The target is UPF0146 protein DRN47_06300, from the TACK group: MTNSSFYKELALFIFQNFRNAKKIIELGVGFSPQTAIKLRQLLPRIEIIVVDKNPEALKGLDSYGLKAVQDDLFNPKLEIYRSTDLLYSIHPPLELIEPMKNLAERVKALLLIKPLSEDAYFYGFYKWKQVKLSPCTLYLWRNE

The starting binder is a nanobody (VHH) of 112 residues: EVQLVESGGGLVQAGGSLRLSCVASGIILSESVNAWYRQPPGNERDWVATIYDDSTLYADSVKGRFTVSRDNAKNTLYLQMNSLEPEDTATYYCWDYLEDIWGQGTLVTVSS

The site consists of target helix residues Y7, K8, A11, L12, F15, Q16, K38, Q41 and L42, and loop residues R19, L43, P44 and R45. It combines hydrophobic side chains with polar and positively charged ones.

At the start, binder V33 in CDR1 rests against target F15 and L42. CDR2 reaches target F15, Q16 and R19, while CDR3 meets K8, L12, Q41 and L42. In the binder's framework, Y37 hydrogen-bonds to the target Q41 backbone, W47 lies against target P44 and R45, and D60 forms a salt bridge with R45.

All structures and outcomes here are computed predictions, not measurements. Numbering is sequential along each chain and follows no antibody scheme. Every replacement is in the binder, and each design is compared with its parent, the best design so far.

## Design 1

The replacements are L to V at position 57, Y to T at position 58 and Y to D at position 97. L57 grazes target F15, L42 and L43, and Y58 grazes R45. Y97 lies against target K8, L12 and L42 and hydrogen-bonds to the K8 backbone.

The prediction is that these make the nanobody bind far worse, and no reliable complex emerges. Putting a charge where an aromatic ring meets hydrophobic residues is a plausible cause, though the effects cannot be separated.

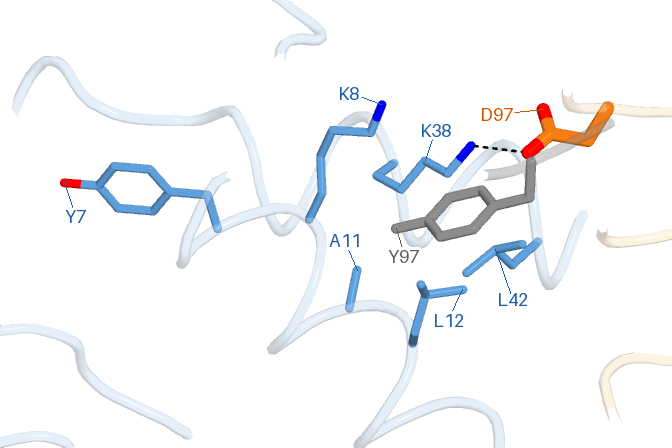
Y to D at position 97 near target K8, L12 and L42, with the old side chain gray, the new one orange and target residues blue. Dashes in these pictures mark polar contacts in a single prediction; only those that persist from model to model count as bonds in the text.

## Design 2

The replacement is Y to M at position 52. Y52 contacts target F15 and Q16 and hydrogen-bonds to Q16.

Given this replacement, the binder is expected to bind far worse, and its placement becomes uncertain. Methionine has neither a flat ring nor a hydroxyl, so either or both may matter here.

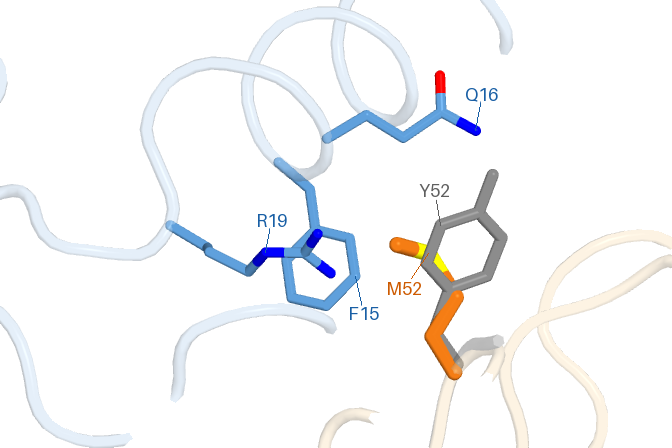
Y to M at position 52, with target F15, Q16 and R19.

## Design 3

The replacement is Y to F at position 58, where the tyrosine only brushes target R45.

Once it is introduced, the modelled binder is neither appreciably tighter nor weaker, so the parent stays. F58 makes the same glancing contact, suggesting that the hydroxyl contributes little.

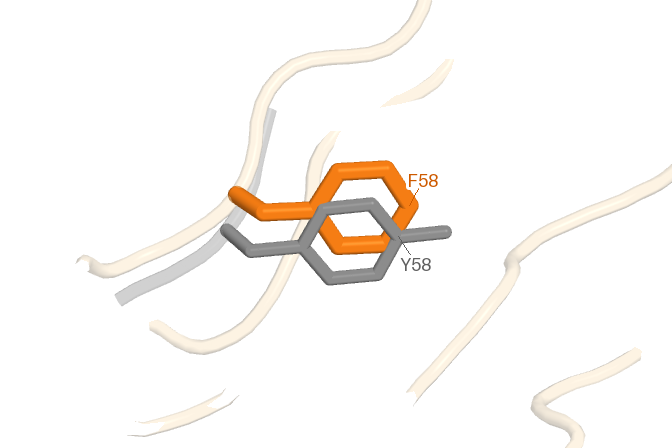
Y to F at position 58, with no target residue close enough to draw.

## Design 4

The replacement is A to P at position 59. A59 makes only marginal contact with target R45.

Proline is predicted to render the binder more potent, and this design becomes the parent. P59 is also marginal, but the salt bridge to target R45 passes from binder D60 to D46. Proline may act indirectly, by restricting the backbone in a way that favors this pairing.

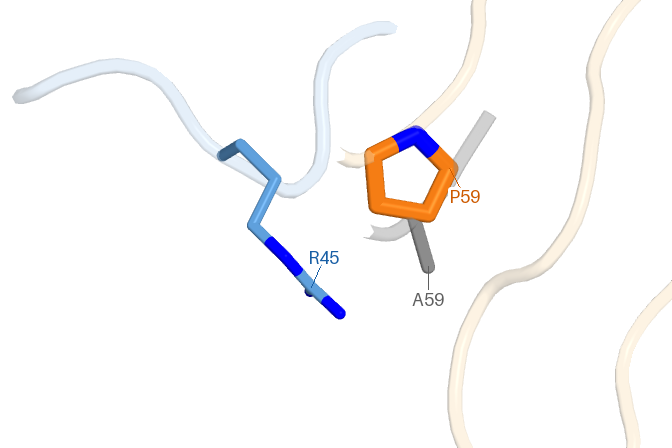
A to P at position 59, with target R45.

## Design 5

The replacement is L to K at position 98. L98 rests against target K8 and hydrogen-bonds to it through its own backbone.

The model estimates that lysine greatly diminishes binding, and it finds no dependable bound arrangement. Repulsion between the new lysine and target K8 is a likely reason.

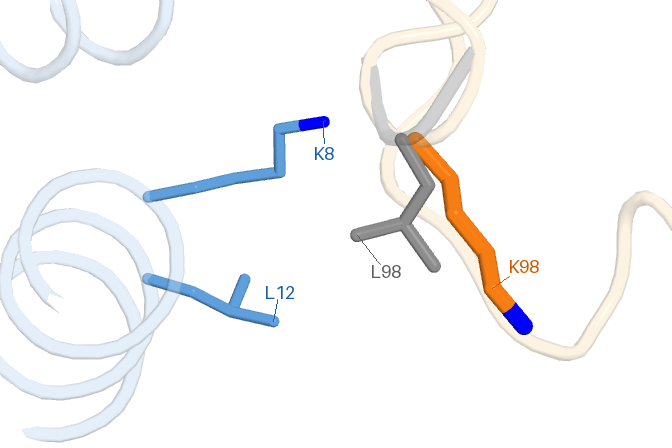
L to K at position 98, overlaid on the parent's pose, with target K8 and L12.

## Design 6

The replacement is Y to F at position 97. In this parent, Y97 touches target K8, K38 and L42 and hydrogen-bonds to the K8 backbone.

By prediction, this makes the nanobody bind worse. F97 keeps the packing but loses the hydrogen bond. Elsewhere, binder D100 gains a hydrogen bond to target Q41, and binder S55 stops resting against R19. The hydroxyl, dispensable at position 58, probably helps anchor the ring here.

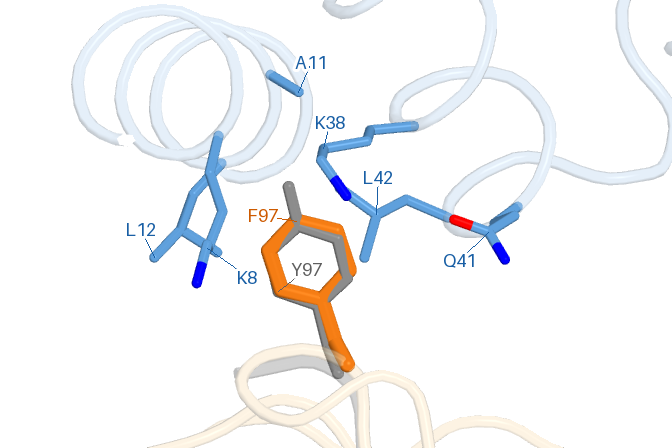
Y to F at position 97, with target K8, K38 and L42.

## Design 7

The replacement is D to H at position 53. D53 has no lasting contact with the target.

With histidine, the binder is expected to bind about as well, and the parent stays. H53 also finds no steady partner, which probably explains the tolerance. Binder S55 loses its packing against target R19 at no evident cost.

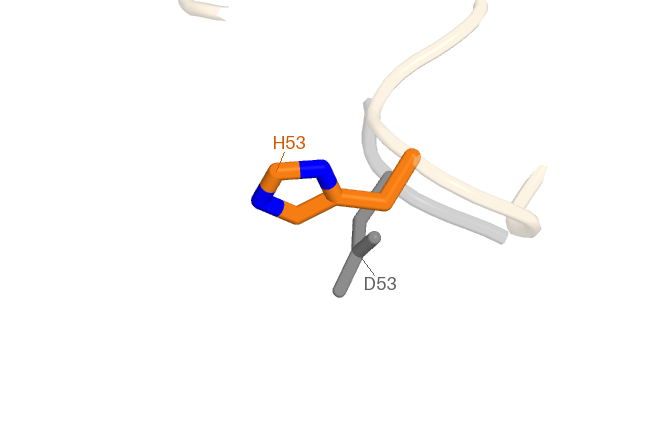
D to H at position 53, with no target residue near enough to show.

## Design 8

The replacement is L to E at position 57. L57 now sits against target F15.

Once glutamate is introduced, the binder becomes weaker in the prediction. E57 trades F15 for a salt bridge with target R45. That arginine also pairs with binder D60 instead of D46 and has the positive binder K63 nearby, while S55 loses its packing against target R19. The new bridge apparently cannot repay the lost hydrophobic contact and the rearranged charges.

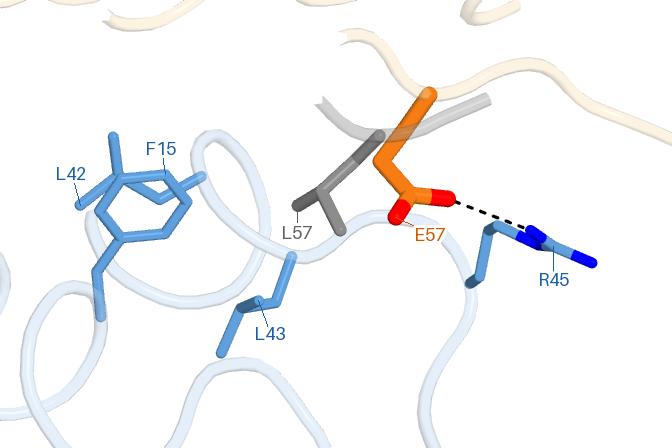
L to E at position 57, with target F15, L42, L43 and R45.

## Design 9

The replacements are Y to L at position 52, W to F at position 95 and L to Y at position 98. Y52 engages target F15 and Q16, W95 lies against Q41, and L98 holds K8.

Together they are predicted to render the binder far less potent. L52 touches only target Q16, without the hydrogen bond. F95 retains Q41, and Y98 keeps the backbone bond to K8 and adds a hydrogen bond to target E9. Binder V33 shifts from target F15 and L42 to L12, binder W47 loses R45, and binder D100 gains a salt bridge to K38. Uncovering F15 may outweigh these gains, though no single replacement can be blamed.

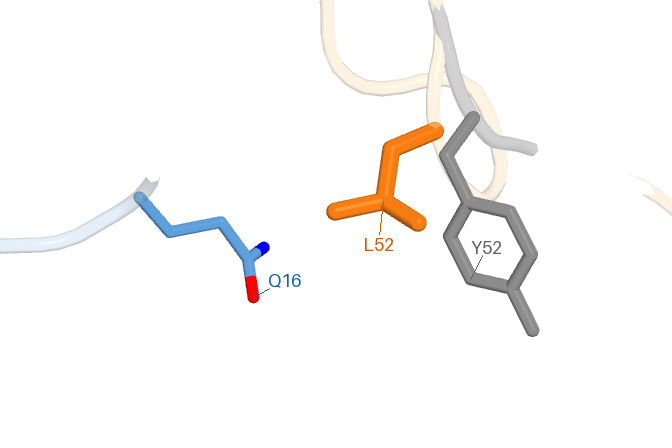
Y to L at position 52, with the parent overlaid on the new pose beside target Q16.

## Design 10

The replacements are S to T at position 55, P to A at position 59 and E to D at position 99. S55 touches and hydrogen-bonds to target R19, P59 skims R45, and E99 has no steady partner.

The model estimates that the combination diminishes binding. T55 preserves the R19 contacts, while A59 and D99 make no lasting ones. Target R45 gains a bond to the binder Y58 backbone, switches from D46 to D60 and has K63 close by. Binder L57 loses target F15. The return to D60 reverses the switch in design 4, hinting that removing proline contributes.

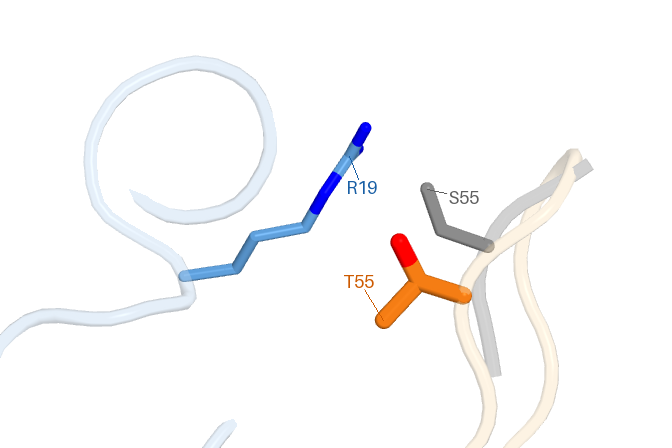
S to T at position 55, with target R19.

## Design 11

The replacements are Y to K at position 52, Y to S at position 97 and L to V at position 98. Y52 contacts target F15 and Q16, Y97 contacts K8, K38 and L42, and L98 contacts K8.

These make the computed binding far worse, leaving no trustworthy placement. Losing both tyrosines is a likely cause, since each is sensitive to replacement alone.

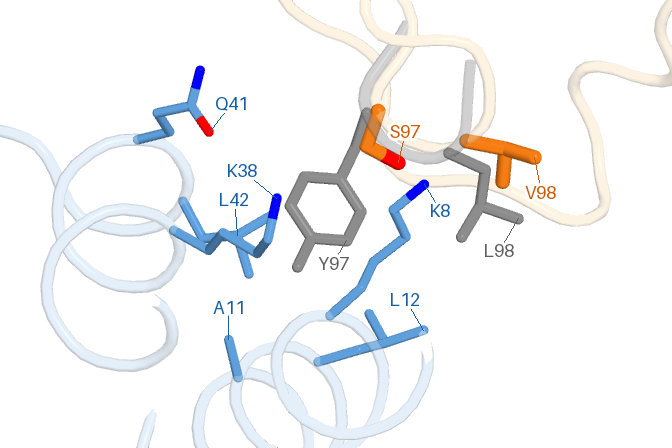
Y to S at position 97 and L to V at position 98, overlaid on the parent's pose near target K8, L12, K38 and L42.

## Design 12

The replacements are D to H at position 53, L to M at position 57 and D to E at position 100. D53 lacks a steady partner, L57 lies against target F15, and D100 just reaches Q41.

Given these, the binder is expected to bind better, and all three pass into the new parent. H53 stays unengaged, M57 keeps F15, and S55 loses its packing against R19. E100 lies along target K8 and forms salt bridges with K8 and K38. Glutamate's extra reach is an attractive explanation, but it is not tested alone.

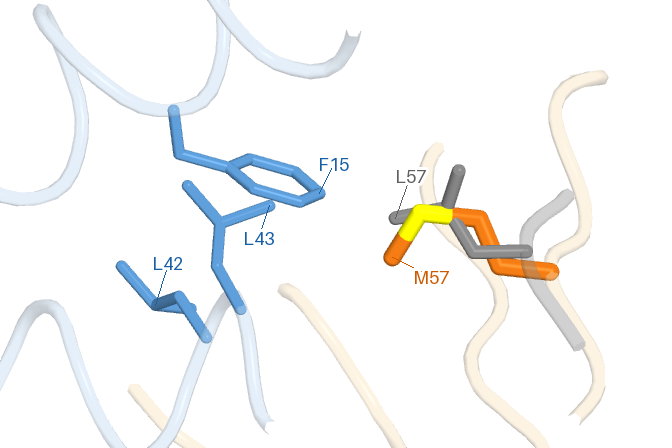
L to M at position 57, with target F15, L42 and L43.

## Design 13

The replacements are V to P at position 33, Y to F at position 97 and E to T at position 100. V33 touches target F15 and L42, Y97 sits among K8, K38 and L42 and bonds to the K8 backbone, and E100 bridges K8 and K38.

Once they are introduced, the modelled binder becomes far weaker and cannot be placed with certainty. Losing the hydroxyl and the negative charge probably loosens CDR3, and proline may distort CDR1.

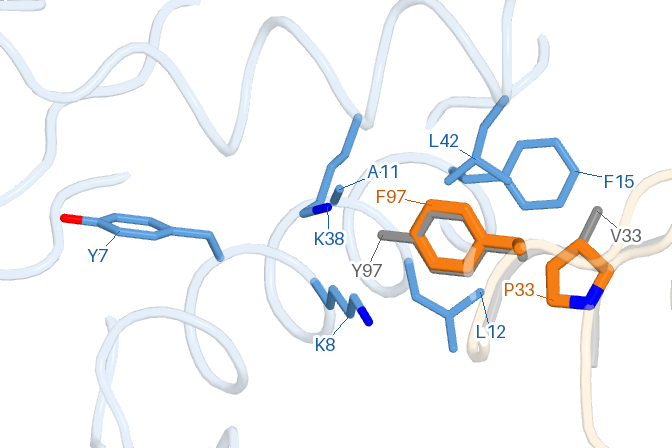
Y to F at position 97 and V to P at position 33, with target K8, F15, K38 and L42.

## Design 14

The replacements are V to T at position 33, P to W at position 59 and E to L at position 100. V33 meets target F15 and L42, P59 brushes R45, and E100 pairs with K8 and K38.

The set is predicted to render the binder far less potent, with no convincing complex. Threonine brings polarity to a hydrophobic patch, tryptophan adds bulk, and leucine cannot form salt bridges. Any of these could contribute.

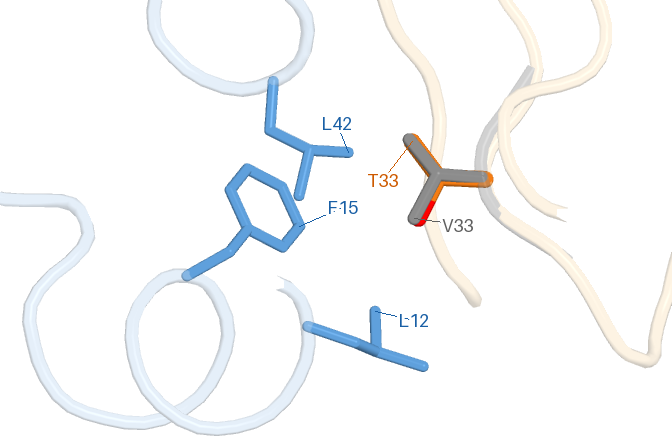
V to T at position 33, overlaid on the parent's pose, with target L12, F15 and L42.

## Design 15

The replacement is P to D at position 59. P59 has only slight contact with target R45.

The model estimates that aspartate boosts binding, and this design becomes the parent. D59 forms a salt bridge with R45, binder D46 keeps its own, and the binder W47 backbone gains a hydrogen bond to the same arginine. Unlike the acid at position 57, this one sacrifices no hydrophobic contact, which may explain the difference.

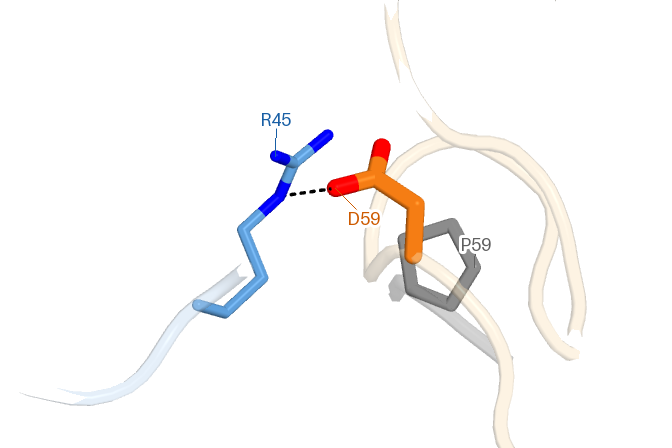
P to D at position 59, with target R45.

## Design 16

The replacement is S to T at position 55, this time alone. S55 hydrogen-bonds to target R19.

Threonine leaves predicted binding about the same, so the parent stays. T55 rests against R19 without the hydrogen bond. Either the packing compensates or the bond matters little.

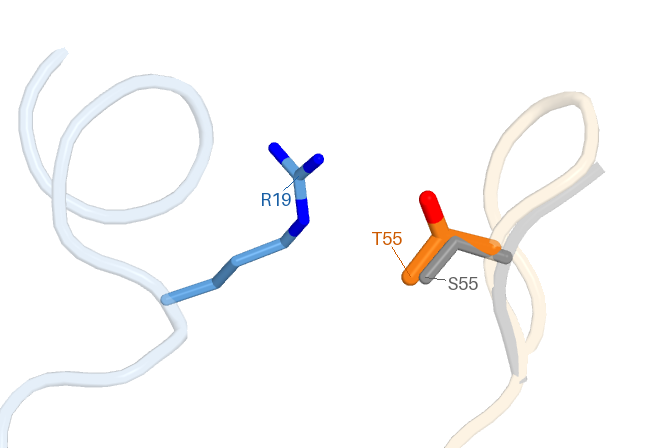
S to T at position 55, beside target R19.

## Design 17

The replacements are Y to R at position 52, M to L at position 57 and Y to W at position 97. Y52 engages target F15 and Q16, M57 touches F15, and Y97 meets K8, K38 and L42.

With these, the binder is expected to bind far worse. R52 touches target L12 and F15 but loses Q16, and L57 keeps F15. W97 spreads over K8, L12, K38, Q41 and L42, hydrogen-bonding to K38 and Q41 instead of K8. Meanwhile, binder V33 loses F15, Y37 loses its bond to Q41, and E100 no longer lies along K8. The larger side chains may gain their contacts by displacing others.

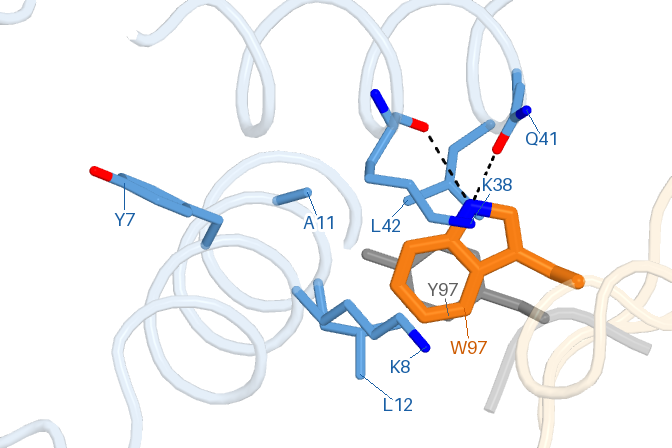
Y to W at position 97, with target K8, L12, K38, Q41 and L42.

## What the target wants

The best design overall is design 15: EVQLVESGGGLVQAGGSLRLSCVASGIILSESVNAWYRQPPGNERDWVATIYHDSTMYDDSVKGRFTVSRDNAKNTLYLQMNSLEPEDTATYYCWDYLEEIWGQGTLVTVSS

It carries H53, M57, D59 and E100 and is predicted to bind far better than the start, with a confidently modelled interface.

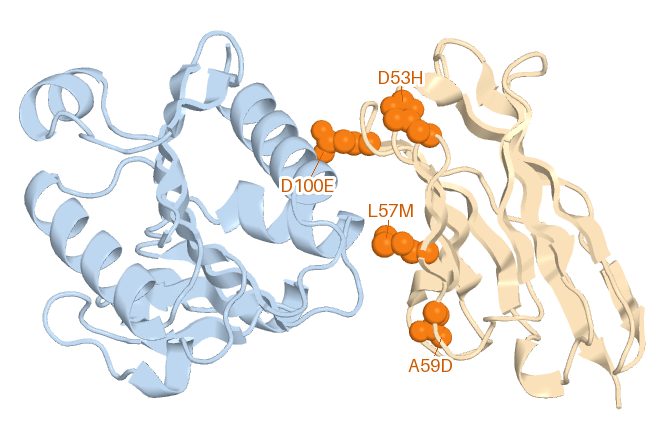
The final complex, with the target pale blue, the binder pale orange and side chains that differ from the start as orange spheres.

The predictions favor tyrosine at binder positions 52 and 97, combining ring packing with hydrogen bonds to target Q16 and the K8 backbone. They favor hydrophobic cover for target F15, from valine at 33 and methionine or leucine at 57. Binder Y37, W47, W95 and L98 complete the interface, although only L98 is tested alone.

Around this core, they favor acids that reach the target's positive charges: aspartate at 59 joins binder D46 at target R45, and glutamate at 100 meets K8 and K38. Positions 53, 55 and 58 tolerate the single replacements tried.

The predictions argue against removing either key tyrosine, placing lysine at 98 beside target K8, or trading contact with F15 for a salt bridge. New contacts appear to help when the existing core stays intact.